# Fitting a minibinder to a charged, partly hydrophobic surface

On this MmcQ/YjbR family DNA-binding protein from Myxococcota, leucines and alanines lie among aspartates, glutamates and a few basic residues. A binder must cover the nonpolar patches while accommodating the charges around them. Here a 71-residue minibinder approaches the site with two helices.

Target sequence: MRPVSTRDAAAVARLRTLCLALPEANERVSHGEPTWFAGKGRVFAMLDNHHHGSEHLSVWLPMPPDLQDTLVAADSTRFFRPPYVGSAGWIGVVLDRRPDWELIGKLLREAFVHVAGARLRAKLDRPSPT

Starting binder: MEDEEEEEIVQRFEALIRKARGNPRKQRLLLLVAEKIFARRALSAGNRVVDDSPSVRRIRAALERERRRRR

Every structure and every effect on binding described here comes from computation rather than experiment. Each mutant is compared with the reference, the best design so far, which is initially the starting binder. Mutations are always in the binder.

## The first helix and the N-terminus

Q: Ile9, in the first helix, rests against the target's Ala73 and Ala74. What does Ile9Leu do?

A: Predicted binding is essentially unchanged, so Ile9 stays. Leucine touches only Ala74, while the binder's Lys26 gains packing against the target's Glu110. This shallow contact seems to tolerate either branching pattern.

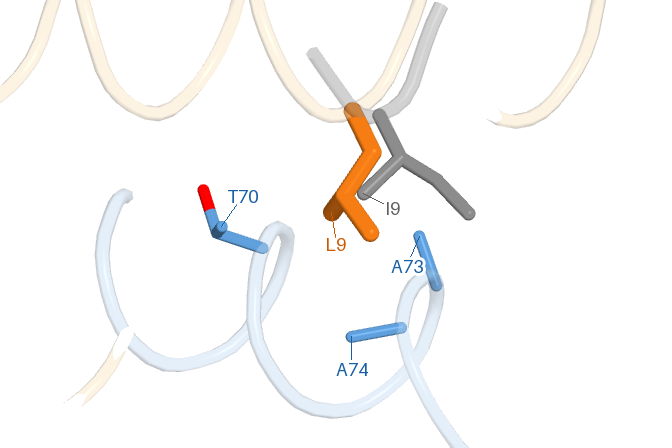
Ile9Leu near Thr70, Ala73 and Ala74, with the old side chain gray, the new one orange and target residues blue. The close-ups each come from a single predicted structure, whose polar contacts are dashed; some don't hold up in repeat predictions, and the text doesn't count them.

Q: Leu16, on the same helix, lies across the target's Asp66, Leu67 and Thr70. How does Leu16Gln fare?

A: The predicted effect is neutral, and leucine is retained. Glutamine contacts only Asp66. Elsewhere, binder Arg12 reaches target Ala73 and binder Val33 reaches target Leu71, while the binder's Lys26 loses a salt bridge and its Arg41 a hydrogen bond. These changes may offset one another.

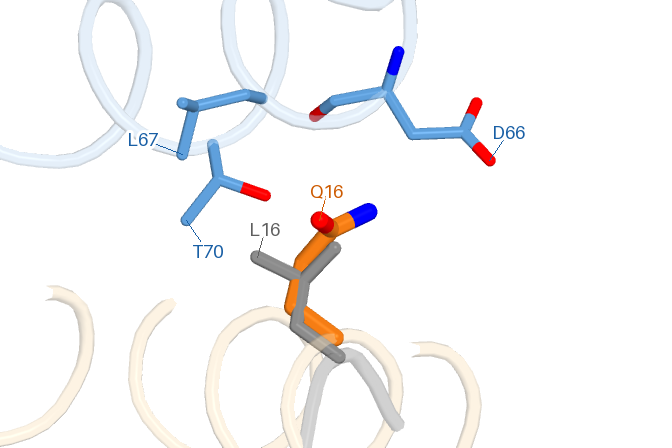
Leu16Gln beside target Asp66, Leu67 and Thr70.

Q: Met1, at the N-terminus, has no steady contact with the target. What follows from Met1Glu?

A: Predicted binding stays level and the reference stands. Glutamate finds no lasting partner either, so its charge is probably too remote to matter.

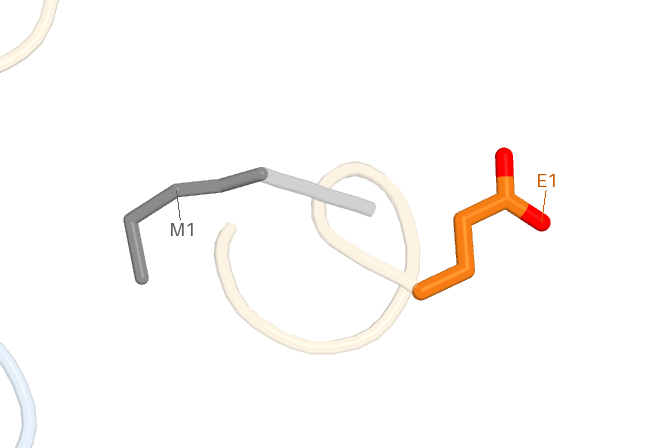
Met1Glu, with the old binder laid onto the new pose and no target residue close enough to draw.

## The charged stretch of the second helix

Q: Arg40 leans on the target's Arg78, bringing like charges together. What happens with Arg40Gln?

A: No real change in binding is predicted, and arginine remains. Glutamine only grazes Arg78, so any relief from repulsion may be paid for in lost packing.

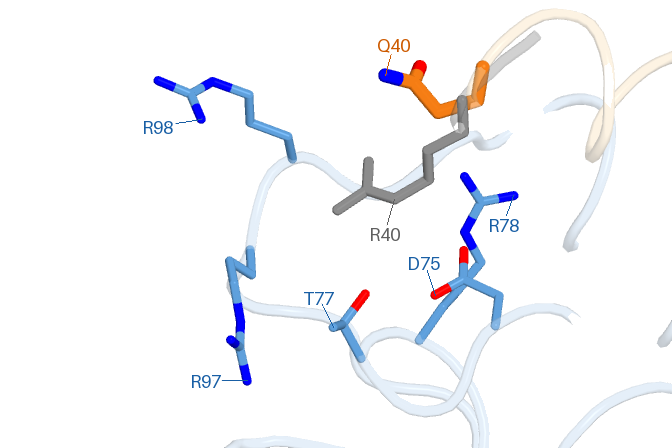
Arg40Gln near target Asp75, Thr77, Arg78, Arg97 and Arg98.

Q: What about Arg40Tyr, which sets a ring where arginine meets the target's Arg78?

A: The predicted effect is again neutral, leaving the reference in place. Tyrosine lies against Arg78 and hydrogen-bonds to the target's Asp100, but a bond at this edge may be worth little more than one to water.

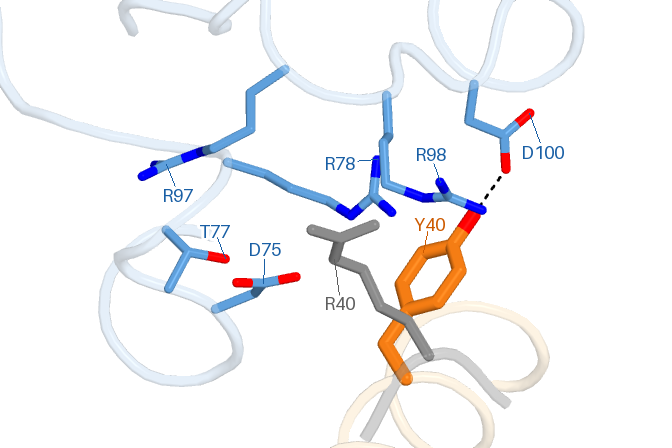
Arg40Tyr among target Asp75, Thr77, Arg78, Arg97, Arg98 and Asp100.

Q: Lys36 packs against the target's Asp100, Glu102 and Leu103 and forms salt bridges with both acids. What does Lys36Leu bring?

A: It is predicted to impair binding and is dropped. The mutant cannot be placed reliably on the target, so its contacts are unknown. Leucine presumably leaves the acids without their positive partner.

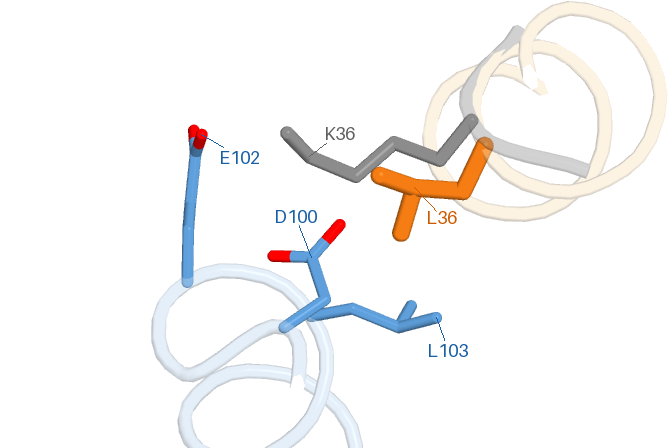
Lys36Leu laid onto the earlier design's pose, beside target Asp100, Glu102 and Leu103.

## The central patch and its rim

Q: Leu16 covers the target's Leu67 and Thr70 as well as the acidic Asp66. How does Leu16Lys compare?

A: The predicted effect is negative, so leucine stays. No dependable pose emerges. Since neutral glutamine is tolerated, the likely difficulty is a long, charged side chain beside Leu67, rather than polarity alone.

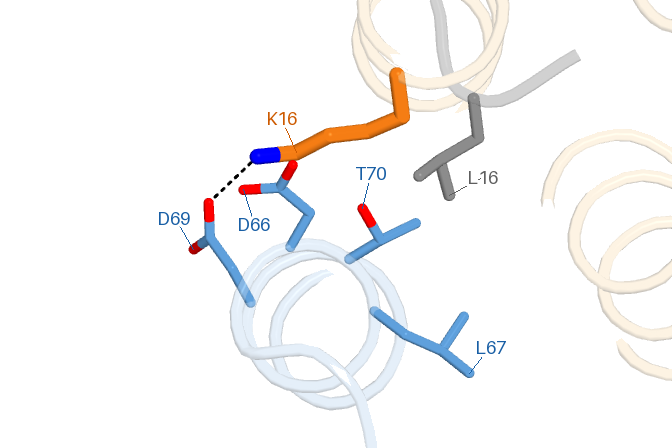
Leu16Lys near target Asp66, Leu67, Asp69 and Thr70.

Q: Leu29, in the second helix, touches the target's Lys106 and Glu110. What is the effect of Leu29Phe?

A: It is predicted to improve binding greatly, and this mutant becomes the reference. Phenylalanine keeps both contacts and also reaches the target's Leu67 and Leu107. The larger ring probably covers hydrophobic surface that leucine leaves unused.

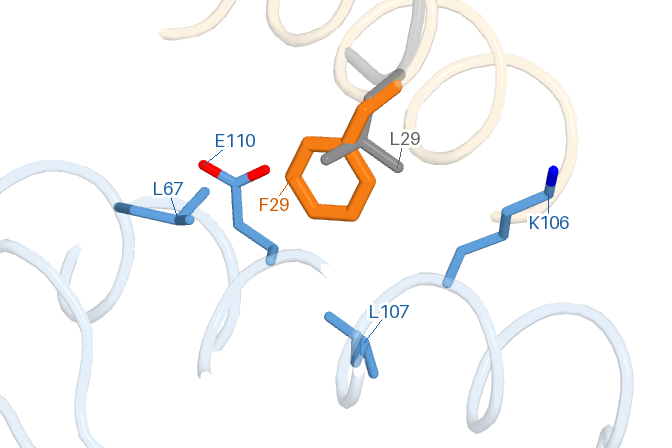
Leu29Phe among target Leu67, Lys106, Leu107 and Glu110.

Q: In the new reference, Arg40 forms a salt bridge with the target's Asp75 while still resting on Arg78. What does Arg40His change?

A: Predicted binding is about the same, so the mutation is not kept. Histidine hydrogen-bonds to Asp75 and Arg78 and packs on the latter, apparently an even trade. Binder Arg25 also no longer sits close to the like charge of target Arg109.

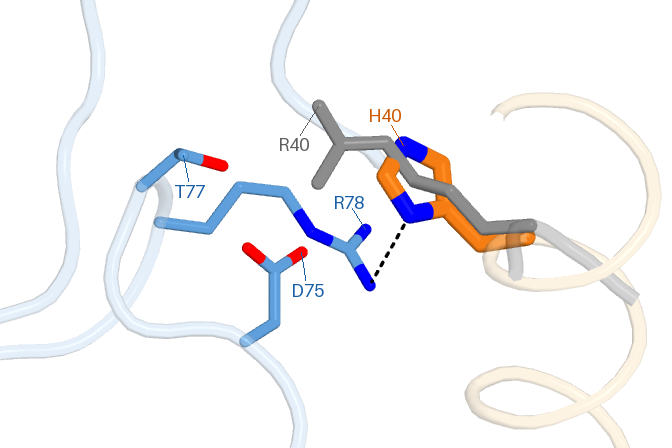
Arg40His beside target Asp75, Thr77 and Arg78.

Q: Ile37, in the second helix, sits against the target's Ala74. How does Ile37Phe do?

A: The mutation is predicted to impair binding and is set aside. The ring still touches Ala74, and binder Arg12 gains contact with target Ala73. However, binder Val33 loses target Leu103, and binder Arg41 loses its hydrogen bond to the Ala74 backbone. The extra bulk may push the helix out of position.

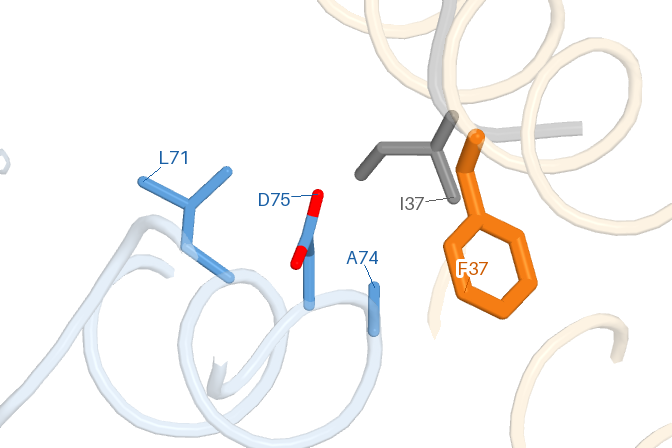
Ile37Phe near target Leu71, Ala74 and Asp75.

Q: Arg12, in the first helix, packs against the target's Thr70. What comes of Arg12Thr?

A: The predicted effect is strongly negative, and arginine stays. Threonine still touches Thr70, while binder Val33 loses target Leu103. These contacts hardly explain so large a drop, though arginine's length or charge may suit this acidic neighborhood.

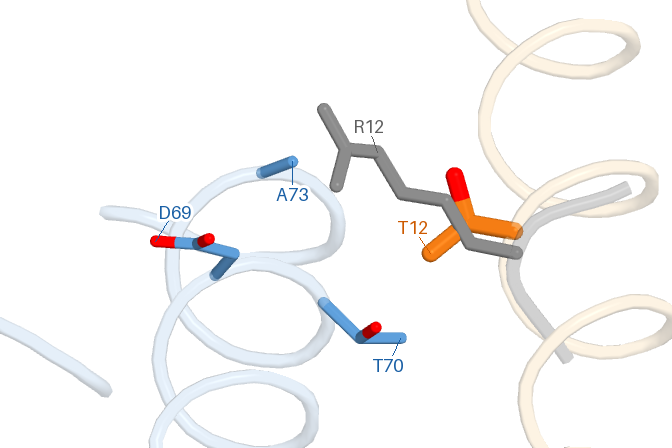
Arg12Thr beside target Asp69, Thr70 and Ala73.

Q: Val33, in the second helix, contacts the target's Leu103. What does Val33Trp do there?

A: Binding is predicted to be greatly impaired, so valine is retained. The mutant's position on the target is uncertain. A plausible cause is that tryptophan is too big for the space among the target's leucines.

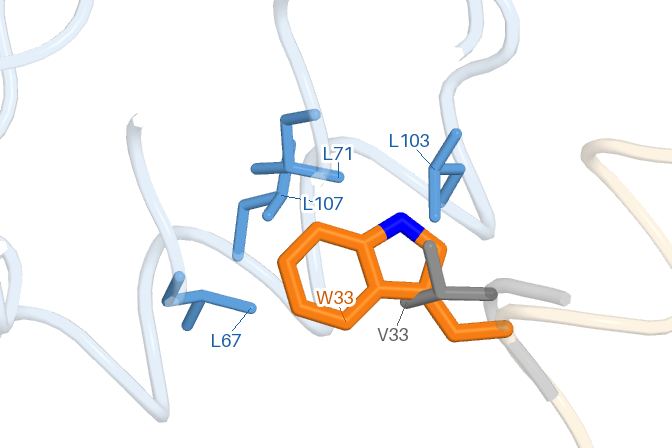
Val33Trp near target Leu67, Leu71, Leu103 and Leu107.

Q: Leu16 still spans the target's Asp66, Leu67 and Thr70. What is the result of Leu16Arg?

A: A strongly negative effect is predicted, and the reference holds. Arginine packs against Asp66 and forms a salt bridge with it, but gives up Leu67 and Thr70. Glutamine loses those contacts too without a predicted penalty, so, as with lysine, the charge or length is the likelier problem.

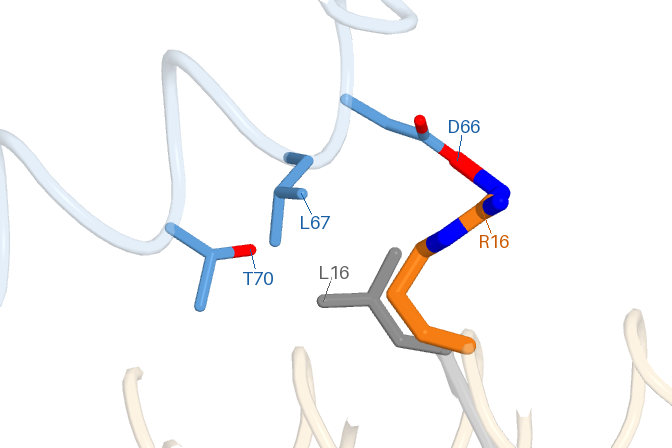
Leu16Arg beside target Asp66, Leu67 and Thr70.

## The flanks of both helices

Q: Glu5, early in the first helix, only brushes the target's Ala73. What does Glu5Gln do?

A: The predicted effect is negligible, and glutamate remains. Glutamine hydrogen-bonds to the Ala73 backbone, but such a peripheral bond probably competes with water.

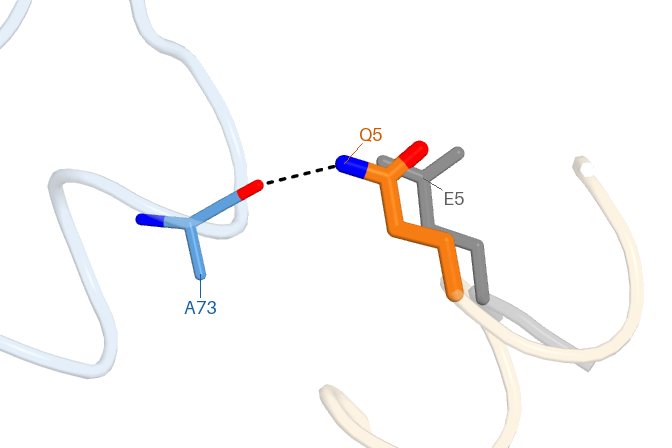
Glu5Gln next to target Ala73.

Q: Leu32, in the second helix, rests on the target's Lys106. How does Leu32Phe fare?

A: It is predicted to improve binding, and the mutant, which also carries Phe29, becomes the reference. The ring contacts the target's Glu102 and Leu103 as well as Lys106, probably covering the leucine and the nonpolar stems of its charged neighbors. Binder Arg25 also loses its close approach to target Arg109.

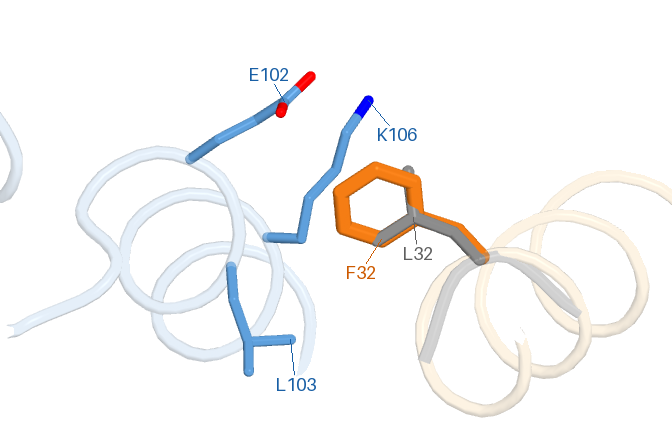
Leu32Phe against target Glu102, Leu103 and Lys106.

Q: With Phe32 in place, Arg40 still pairs with the target's Asp75 and leans on Arg78. What does Arg40His do in this setting?

A: Predicted binding hardly moves, so arginine stays. Histidine hydrogen-bonds to Asp75 and packs against Arg78. As the other mutations here suggest, this position seems to accept quite different side chains.

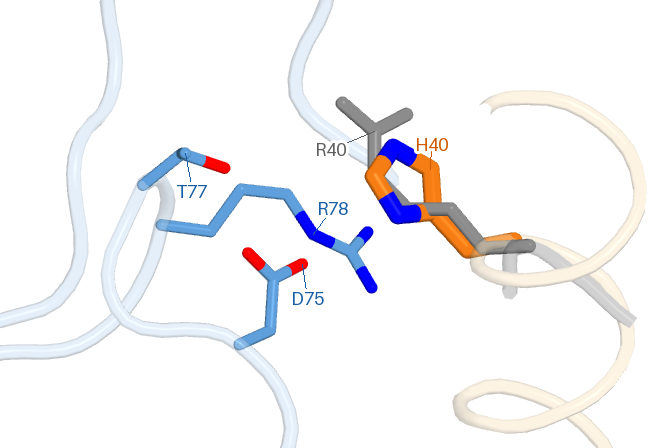
Arg40His near target Asp75, Thr77 and Arg78.

Q: Phe13, in the first helix, lies against the target's Thr70. What happens with Phe13His?

A: The predicted effect is negative, and phenylalanine is kept. Histidine still touches Thr70, but binder Arg40 loses both its salt bridge to Asp75 and its packing on Arg78. Since position 40 is tolerant, that may merely reflect a shifted fit caused by the smaller, more polar ring.

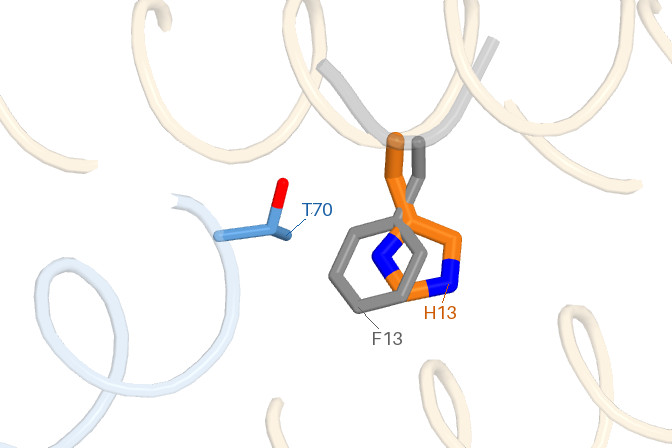
Phe13His beside target Thr70.

## The interface as a whole

The best design carries Leu29Phe and Leu32Phe. Its interface is modelled with confidence, and it is predicted to bind far better than the starting binder.

Final binder: MEDEEEEEIVQRFEALIRKARGNPRKQRFLLFVAEKIFARRALSAGNRVVDDSPSVRRIRAALERERRRRR

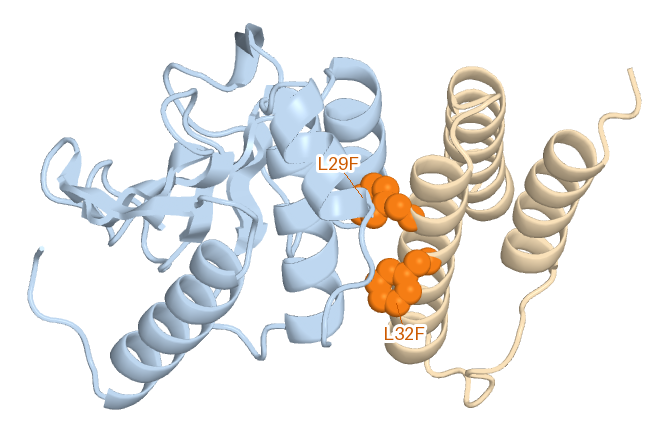
The whole final complex, with the target pale blue, the binder pale orange and the side chains that differ from the start as orange spheres.

The predictions favor aromatic rings at binder positions 29 and 32, where they reach the target's Leu67, Leu103 and Leu107 and lie along Glu102, Lys106 and Glu110. Nearby, they favor the compact Val33 and Ile37 over the bulky rings tried there. Lys36 is preferred to leucine opposite the target's Asp100 and Glu102, and Arg12 and Phe13 are worth keeping against its Thr70.

At position 16, the predictions favor an uncharged side chain and argue against lysine or arginine, despite the neighboring target Asp66. Positions 1, 5, 9 and 40 tolerate the mutations tried, and new hydrogen bonds at the edge bring no predicted gain. What this target appears to reward is fuller coverage of its leucines, without crowding them or removing the positive partners of its acids.